Mutating a minibinder against a Marinilactibacillus acetyltransferase

The target was ribosomal-protein-S18p-alanine acetyltransferase from Marinilactibacillus.

Target sequence: MKKYNASDITYRLLEEQEEVSQQLYDLSNESFEYGSPWTIKQFQETLNLPNLFYLIAEDKGKLIGFLSGSMIAFPAGALVESEAEVYNLVVGNDYKRRGIALRLIEEAKKVMLSRKITELFLEVRISNKPAILLYKKANFQPVGVRSKYYSNPKEDAIVLKCVL

Starting binder: MLSVELAARLERTEIGRKVLRAILRYLMQKPPGRGTAATAIEELRAIRREGDRAEFRAEVEFARENASDEDLREILEAVLE

The two are predicted to dock like this:
Amino acid sequence: MKKYNASDITYRLLEEQEEVSQQLYDLSNESFEYGSPWTIKQFQETLNLPNLFYLIAEDKGKLIGFLSGSMIAFPAGALVESEAEVYNLVVGNDYKRRGIALRLIEEAKKVMLSRKITELFLEVRISNKPAILLYKKANFQPVGVRSKYYSNPKEDAIVLKCVL
Amino acid sequence: MLSVELAARLERTEIGRKVLRAILRYLMQKPPGRGTAATAIEELRAIRREGDRAEFRAEVEFARENASDEDLREILEAVLE
């Protein structure tokens, strides 16, 4: 691990008692062209939901990126394996192109693997070439298409899977 | 909102887990943007068609009675028809 100013970024899973909804909002608000797609209240409502998780990237205590998703367990011996989904991946504008998004994905894989989850899924707009390339670097493979999954504009999603 | 108790109750059955997954995707705006409620309704209707309708109704009625989010309650109510 390199240890200099740009390499001092830390990655961790949010703990249930942490109150960071304002920080998630502020990061999202600066990172999207037209501001945060989520309100502070929406972050507040989801931070402590039992099946949801947030993995965050911090630079000297400042939240500079996050990955959110879900884990749903199925009983041992069930025909359906326990699985996780990535919902959102956000990196601050000043921190882009430094491998932080890839690192967030790889750290999420470690958390999922430690919880014996063997498959990680996500959807992405079929036109989003940069994201598709990123997920391929993270060993995701296409496994399907969801027709007309997105709106504004209407667009198919590619379903990607990573076997852990 | 979705409580720990509601989530735990839904996780007891396979249909409940599928309903829970649809609810979680809605709350996290997956996919983001317009049509999130419509997507949730479509996912729930697929669960209804593919599973035991009485069990589906029971799980969704329980979730509706215990959800505090008005928009979520409207979605759950729409699929009880």

All structures and outcomes here were computed, and none was checked by experiment.

The first design added L2I and P32Y to the starting binder, and its predicted affinity was higher. Binder Pro32, in helix 2, had made no lasting contact, whereas tyrosine packed against the target's Phe32, Pro37, Trp38 and Asn88 and hydrogen-bonded to Asn88. Ile2 only grazed target Leu49, so the new aromatic ring was the likelier source of the gain. This design became the template, the best so far and the basis for further mutations.

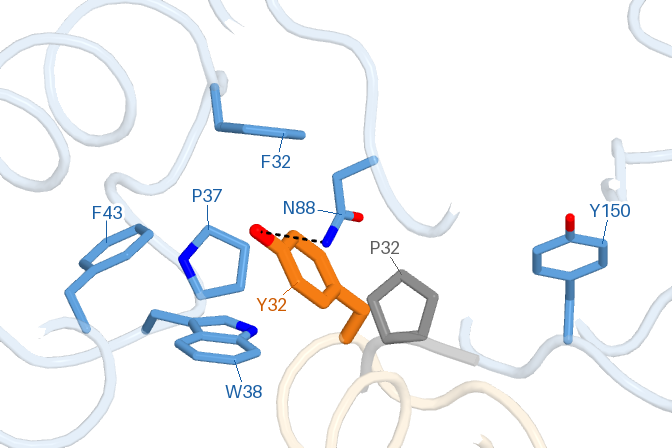
P32Y near target Phe32, Pro37, Trp38 and Asn88, with the old side chain gray, the new one orange and target residues blue. In every panel, a dashed line is a polar contact in that particular model; the text goes by what most predictions agree on, which may be fewer bonds.

R34P and T36P, in helix 3, together came out ahead in the prediction and were kept. Binder Arg34 gave up hydrogen bonds to target Tyr87 and Asn88, but Pro36 packed on target Tyr149, and binder Tyr32 gained Tyr150 packing and a backbone hydrogen bond with Ser151. The rigid prolines may have settled the binder against this target loop.

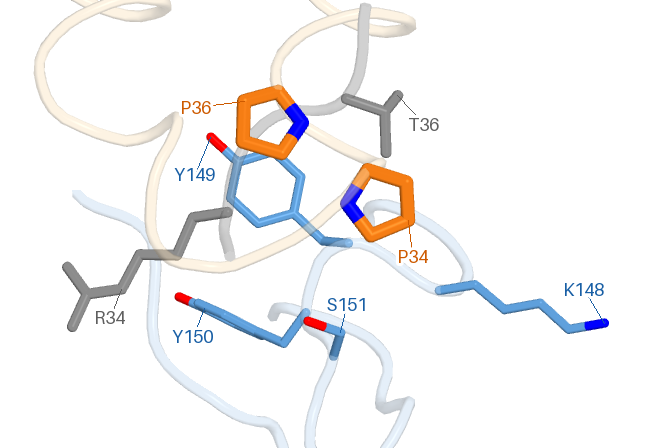
R34P and T36P beside target Lys148 to Ser151, with the old binder laid onto the new pose.

A design with I2V, E14Q, Q29E and Y32M ranked worse. Methionine preserved much of the binder tyrosine's packing but could not replace its hydrogen bond to target Asn88. Binder Glu29 hydrogen-bonded to target Tyr149, yet brought a negative charge near target Glu123. Either change could have hurt.

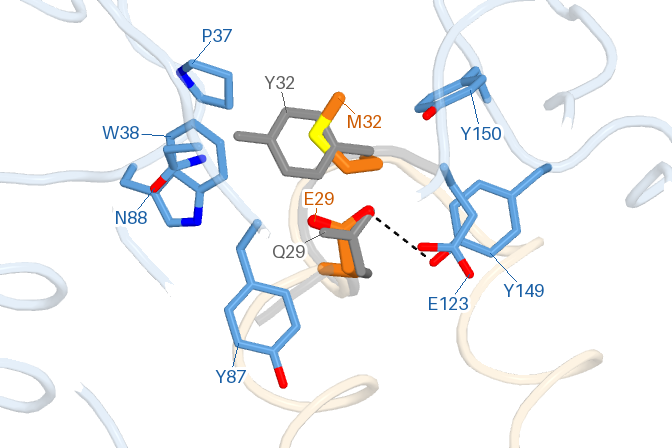
Y32M and Q29E among target Pro37, Trp38, Asn88, Glu123 and Tyr149.

With R21I and M28K, the design fell far behind, and the prediction found no reliable placement for it. In the template, Arg21 had formed a salt bridge with target Glu83, and Met28 had nestled among target Trp38, Thr46, Leu52 and Tyr87. Removing a charge pair and putting lysine into a largely nonpolar site were both plausible causes.

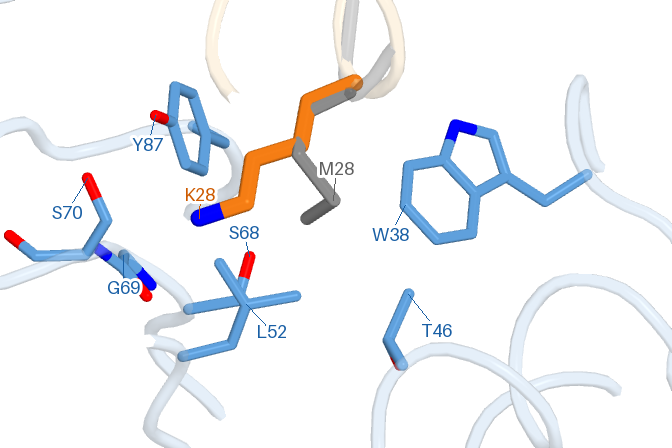
M28K near target Trp38, Thr46, Leu52 and Tyr87, with the variant laid onto the template's pose.

The pair I2H and L20E was expected to reduce affinity sharply. Binder Leu20 had rested on target Ile72, while glutamate hydrogen-bonded to target Asn51 instead. His2 made no stable contact, and neighboring Met1 lost its packing on target Glu45, Leu49 and Leu52. The polar gain apparently could not repay the lost hydrophobic contact.

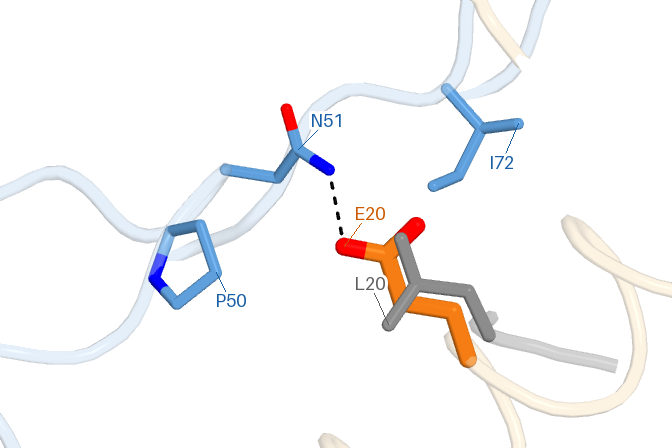
L20E beside target Pro50, Asn51 and Ile72.

P31W with Y32V left predicted affinity about the same, and the template stayed. Binder Trp31 added target Pro37 to the Trp38 contact that proline had made. Val32 lost the hydrogen bond to target Asn88, but packed on Tyr149 and Tyr150 and held the backbone pairing with Ser151. Tyrosine was thus replaceable, at least beside tryptophan.

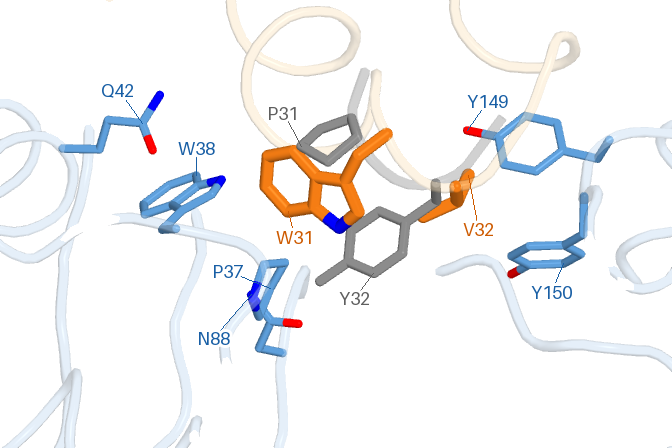
Y32V and P31W near target Pro37, Trp38, Asn88, Tyr149 and Tyr150.

Combining I2Y and Y32S lowered predicted affinity. Binder Tyr2 packed on target Leu49 and Pro50 and hydrogen-bonded to Pro50 and Asn51. However, Ser32 retained none of the old tyrosine's contacts, and the binder shifted. Serine was probably too small and polar to anchor this end of helix 2.

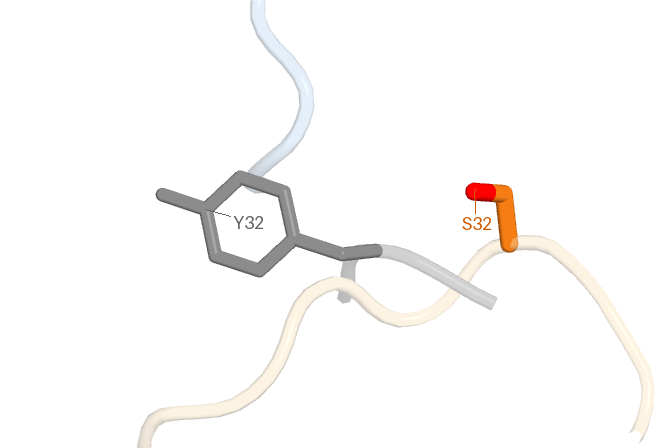
Y32S with the old binder laid onto the new pose and no target residue close enough to draw.

The design carrying M1G, V4E, Q29S and P31A came out behind in the prediction. Glycine, with no side chain, gave up binder Met1's packing on target Glu45, Leu49 and Leu52, while Ala31 only brushed target Trp38, where proline had packed. Ser29 traded target Tyr87 for a hydrogen bond to Tyr149, and Glu4 stayed peripheral. Reduced nonpolar contact could explain the decline.

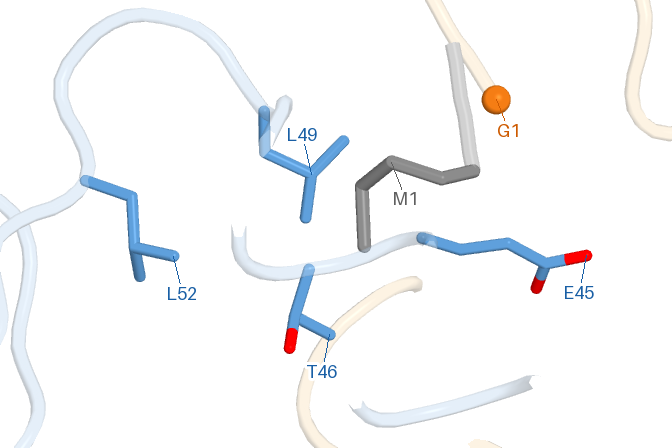
M1G beside target Glu45, Thr46, Leu49 and Leu52.

Next came E11Q, P31S, A38R and T39S, which together were expected to enhance affinity. Binder Ala38 had lacked a contact, but the longer arginine hydrogen-bonded to the backbone of target Ser147 and Lys148. Ser39 hydrogen-bonded to target Arg146, where threonine had only packed, and Ser31 exchanged Trp38 packing for a bond to the target's Pro37 backbone. Gln11 kept the bond to target Asn51. The added hydrogen bonds probably helped, though no mutation was tested alone. All four entered the template.

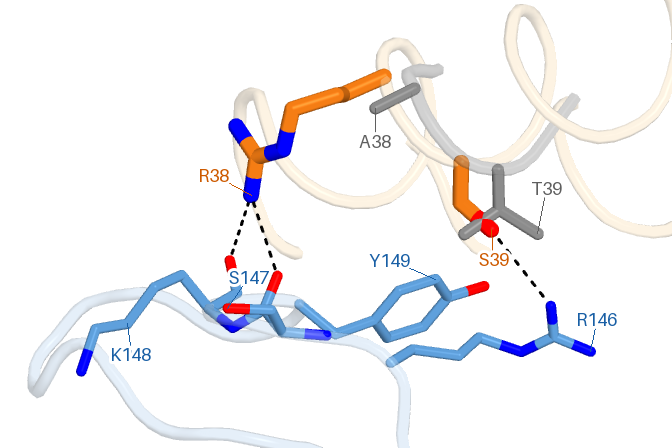
T39S and A38R along target Arg146, Ser147, Lys148 and Tyr149.

E14K plus A78E ranked level with this new template and was not kept. Binder Lys14 packed on target Phe74, as glutamate had, and added a hydrogen bond to the target's Ala78 backbone. The binder's own position 78 remained out of contact.

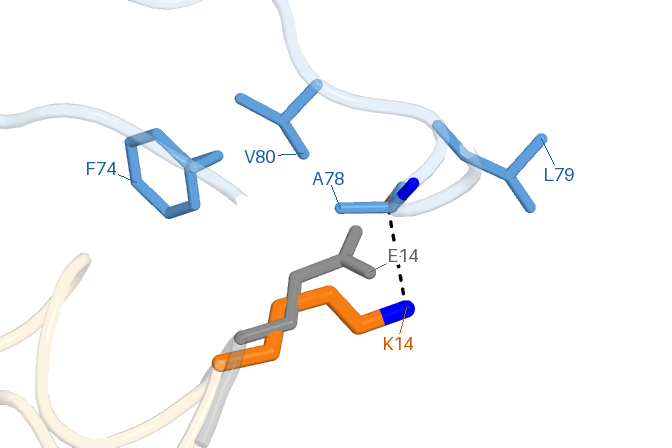
E14K near target Phe74, Ala78, Leu79 and Val80.

Predicted affinity was much lower with A7S, Q11N, R25H and G33A. Binder Arg25 had formed salt bridges with target Glu85 and Glu123. Histidine, shorter and mostly uncharged, managed hydrogen bonds to Glu85 and Tyr149 but neither bridge, and binder Gln29 lost its contacts too. These losses seemed to outweigh new contacts from Ser7 to target Asn51 and from Ala33 to target Tyr150.

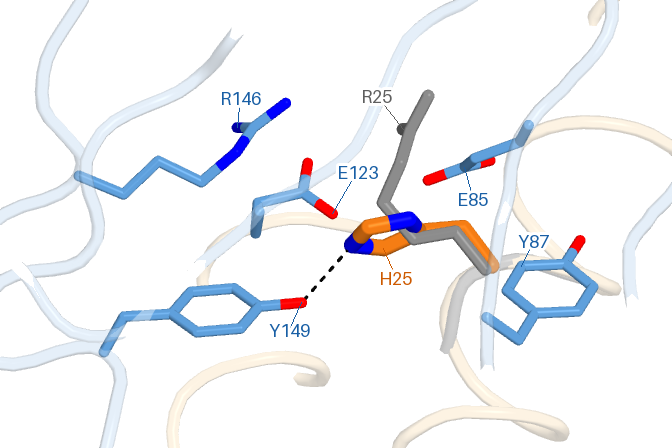
R25H among target Glu85, Tyr87, Glu123, Arg146 and Tyr149.

E14K, now paired with E59L, made no real difference to the ranking. This time binder Lys14 lost the contact with target Phe74, and position 59 stayed off the interface. The contact at position 14 therefore appeared dispensable.

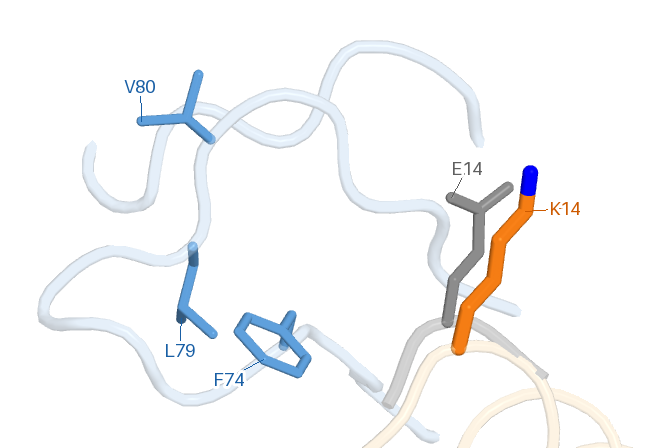
E14K beside target Phe74, Leu79 and Val80.

R25S and P36I gave a design that ranked worse. Binder Ile36 packed on target Tyr149 as proline had, while Ser25 offered only a hydrogen bond to target Glu85 in place of the salt bridges. As with histidine, this suggested that the acidic patch preferred a long, positive side chain, despite target Arg146 nearby.

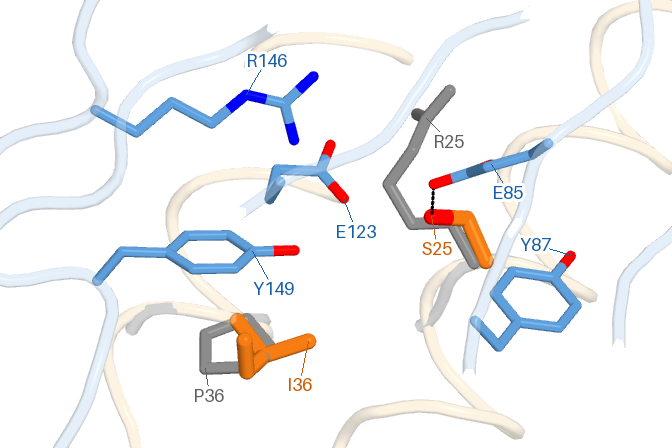
R25S and P36I near target Glu85, Glu123, Arg146 and Tyr149.

Predicted affinity was essentially unchanged by Q29S and E81R, so the template stood. Binder Ser29 lost glutamine's packing on target Tyr87 but kept both packing and hydrogen bonding with Tyr149, which apparently sufficed. Position 81 had no lasting target contact in either form.

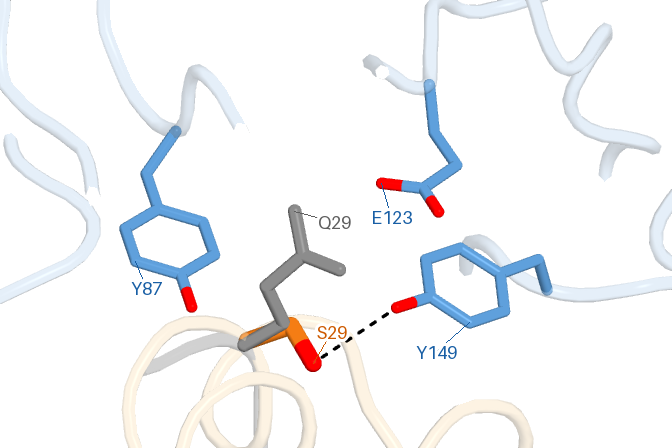
Q29S near target Tyr87, Glu123 and Tyr149.

E14T, R21D, L27F and R38K put the design far behind in the prediction. Binder Asp21 replaced the salt bridge to target Glu83 with a like-charge approach, a likely penalty. Lys38 also lost arginine's bonds to the target backbone, while Thr14 and Phe27 offered little contact.

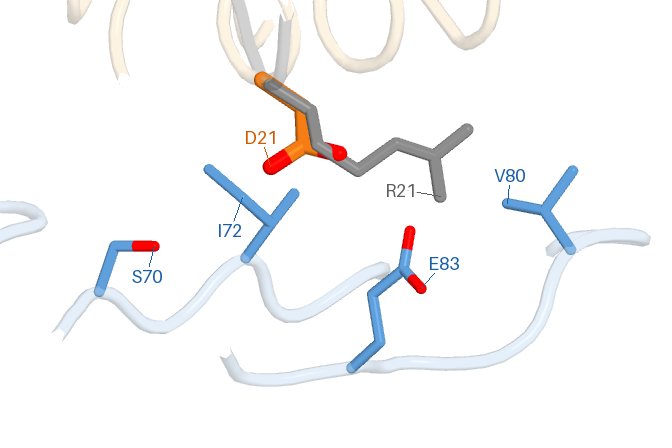
R21D among target Ser70, Ile72, Val80 and Glu83.

The best design overall was the ninth, carrying L2I, E11Q, P31S, P32Y, R34P, T36P, A38R and T39S. It ranked far better than the starting binder, with a confidently predicted interface.

Final binder: MISVELAARLQRTEIGRKVLRAILRYLMQKSYGPGPARSAIEELRAIRREGDRAEFRAEVEFARENASDEDLREILEAVLE

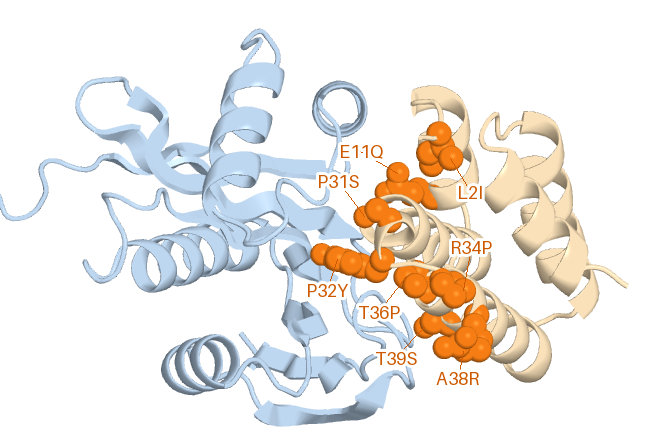
The final complex, with the target pale blue, the binder pale orange and side chains that differ from the start as orange spheres.

For this target, the predictions favored an interface carried by binder helix 2, though mutations always came in groups and individual roles remained inferences. Arginines at binder positions 21 and 25 suited target Glu83, Glu85 and Glu123. Hydrophobic side chains suited binder position 20 against target Ile72, position 28 among Trp38, Thr46, Leu52 and Tyr87, and the N-terminal position 1 against Leu52.

Along the target loop from Arg146 to Ser151, the predictions favored a binder residue at 32 able to pack on Tyr150, prolines at 34 and 36, and hydrogen-bonding side chains at 38 and 39, here arginine and serine. Binder position 29 accepted glutamine or serine, while 14, 59 and 81 tolerated the changes seen in the level-ranking designs. They disfavored removing the helix 2 arginines, placing acids near the target's glutamates, putting charges at binder positions 20 or 28, and shrinking positions 1 or 32 until their packing was lost.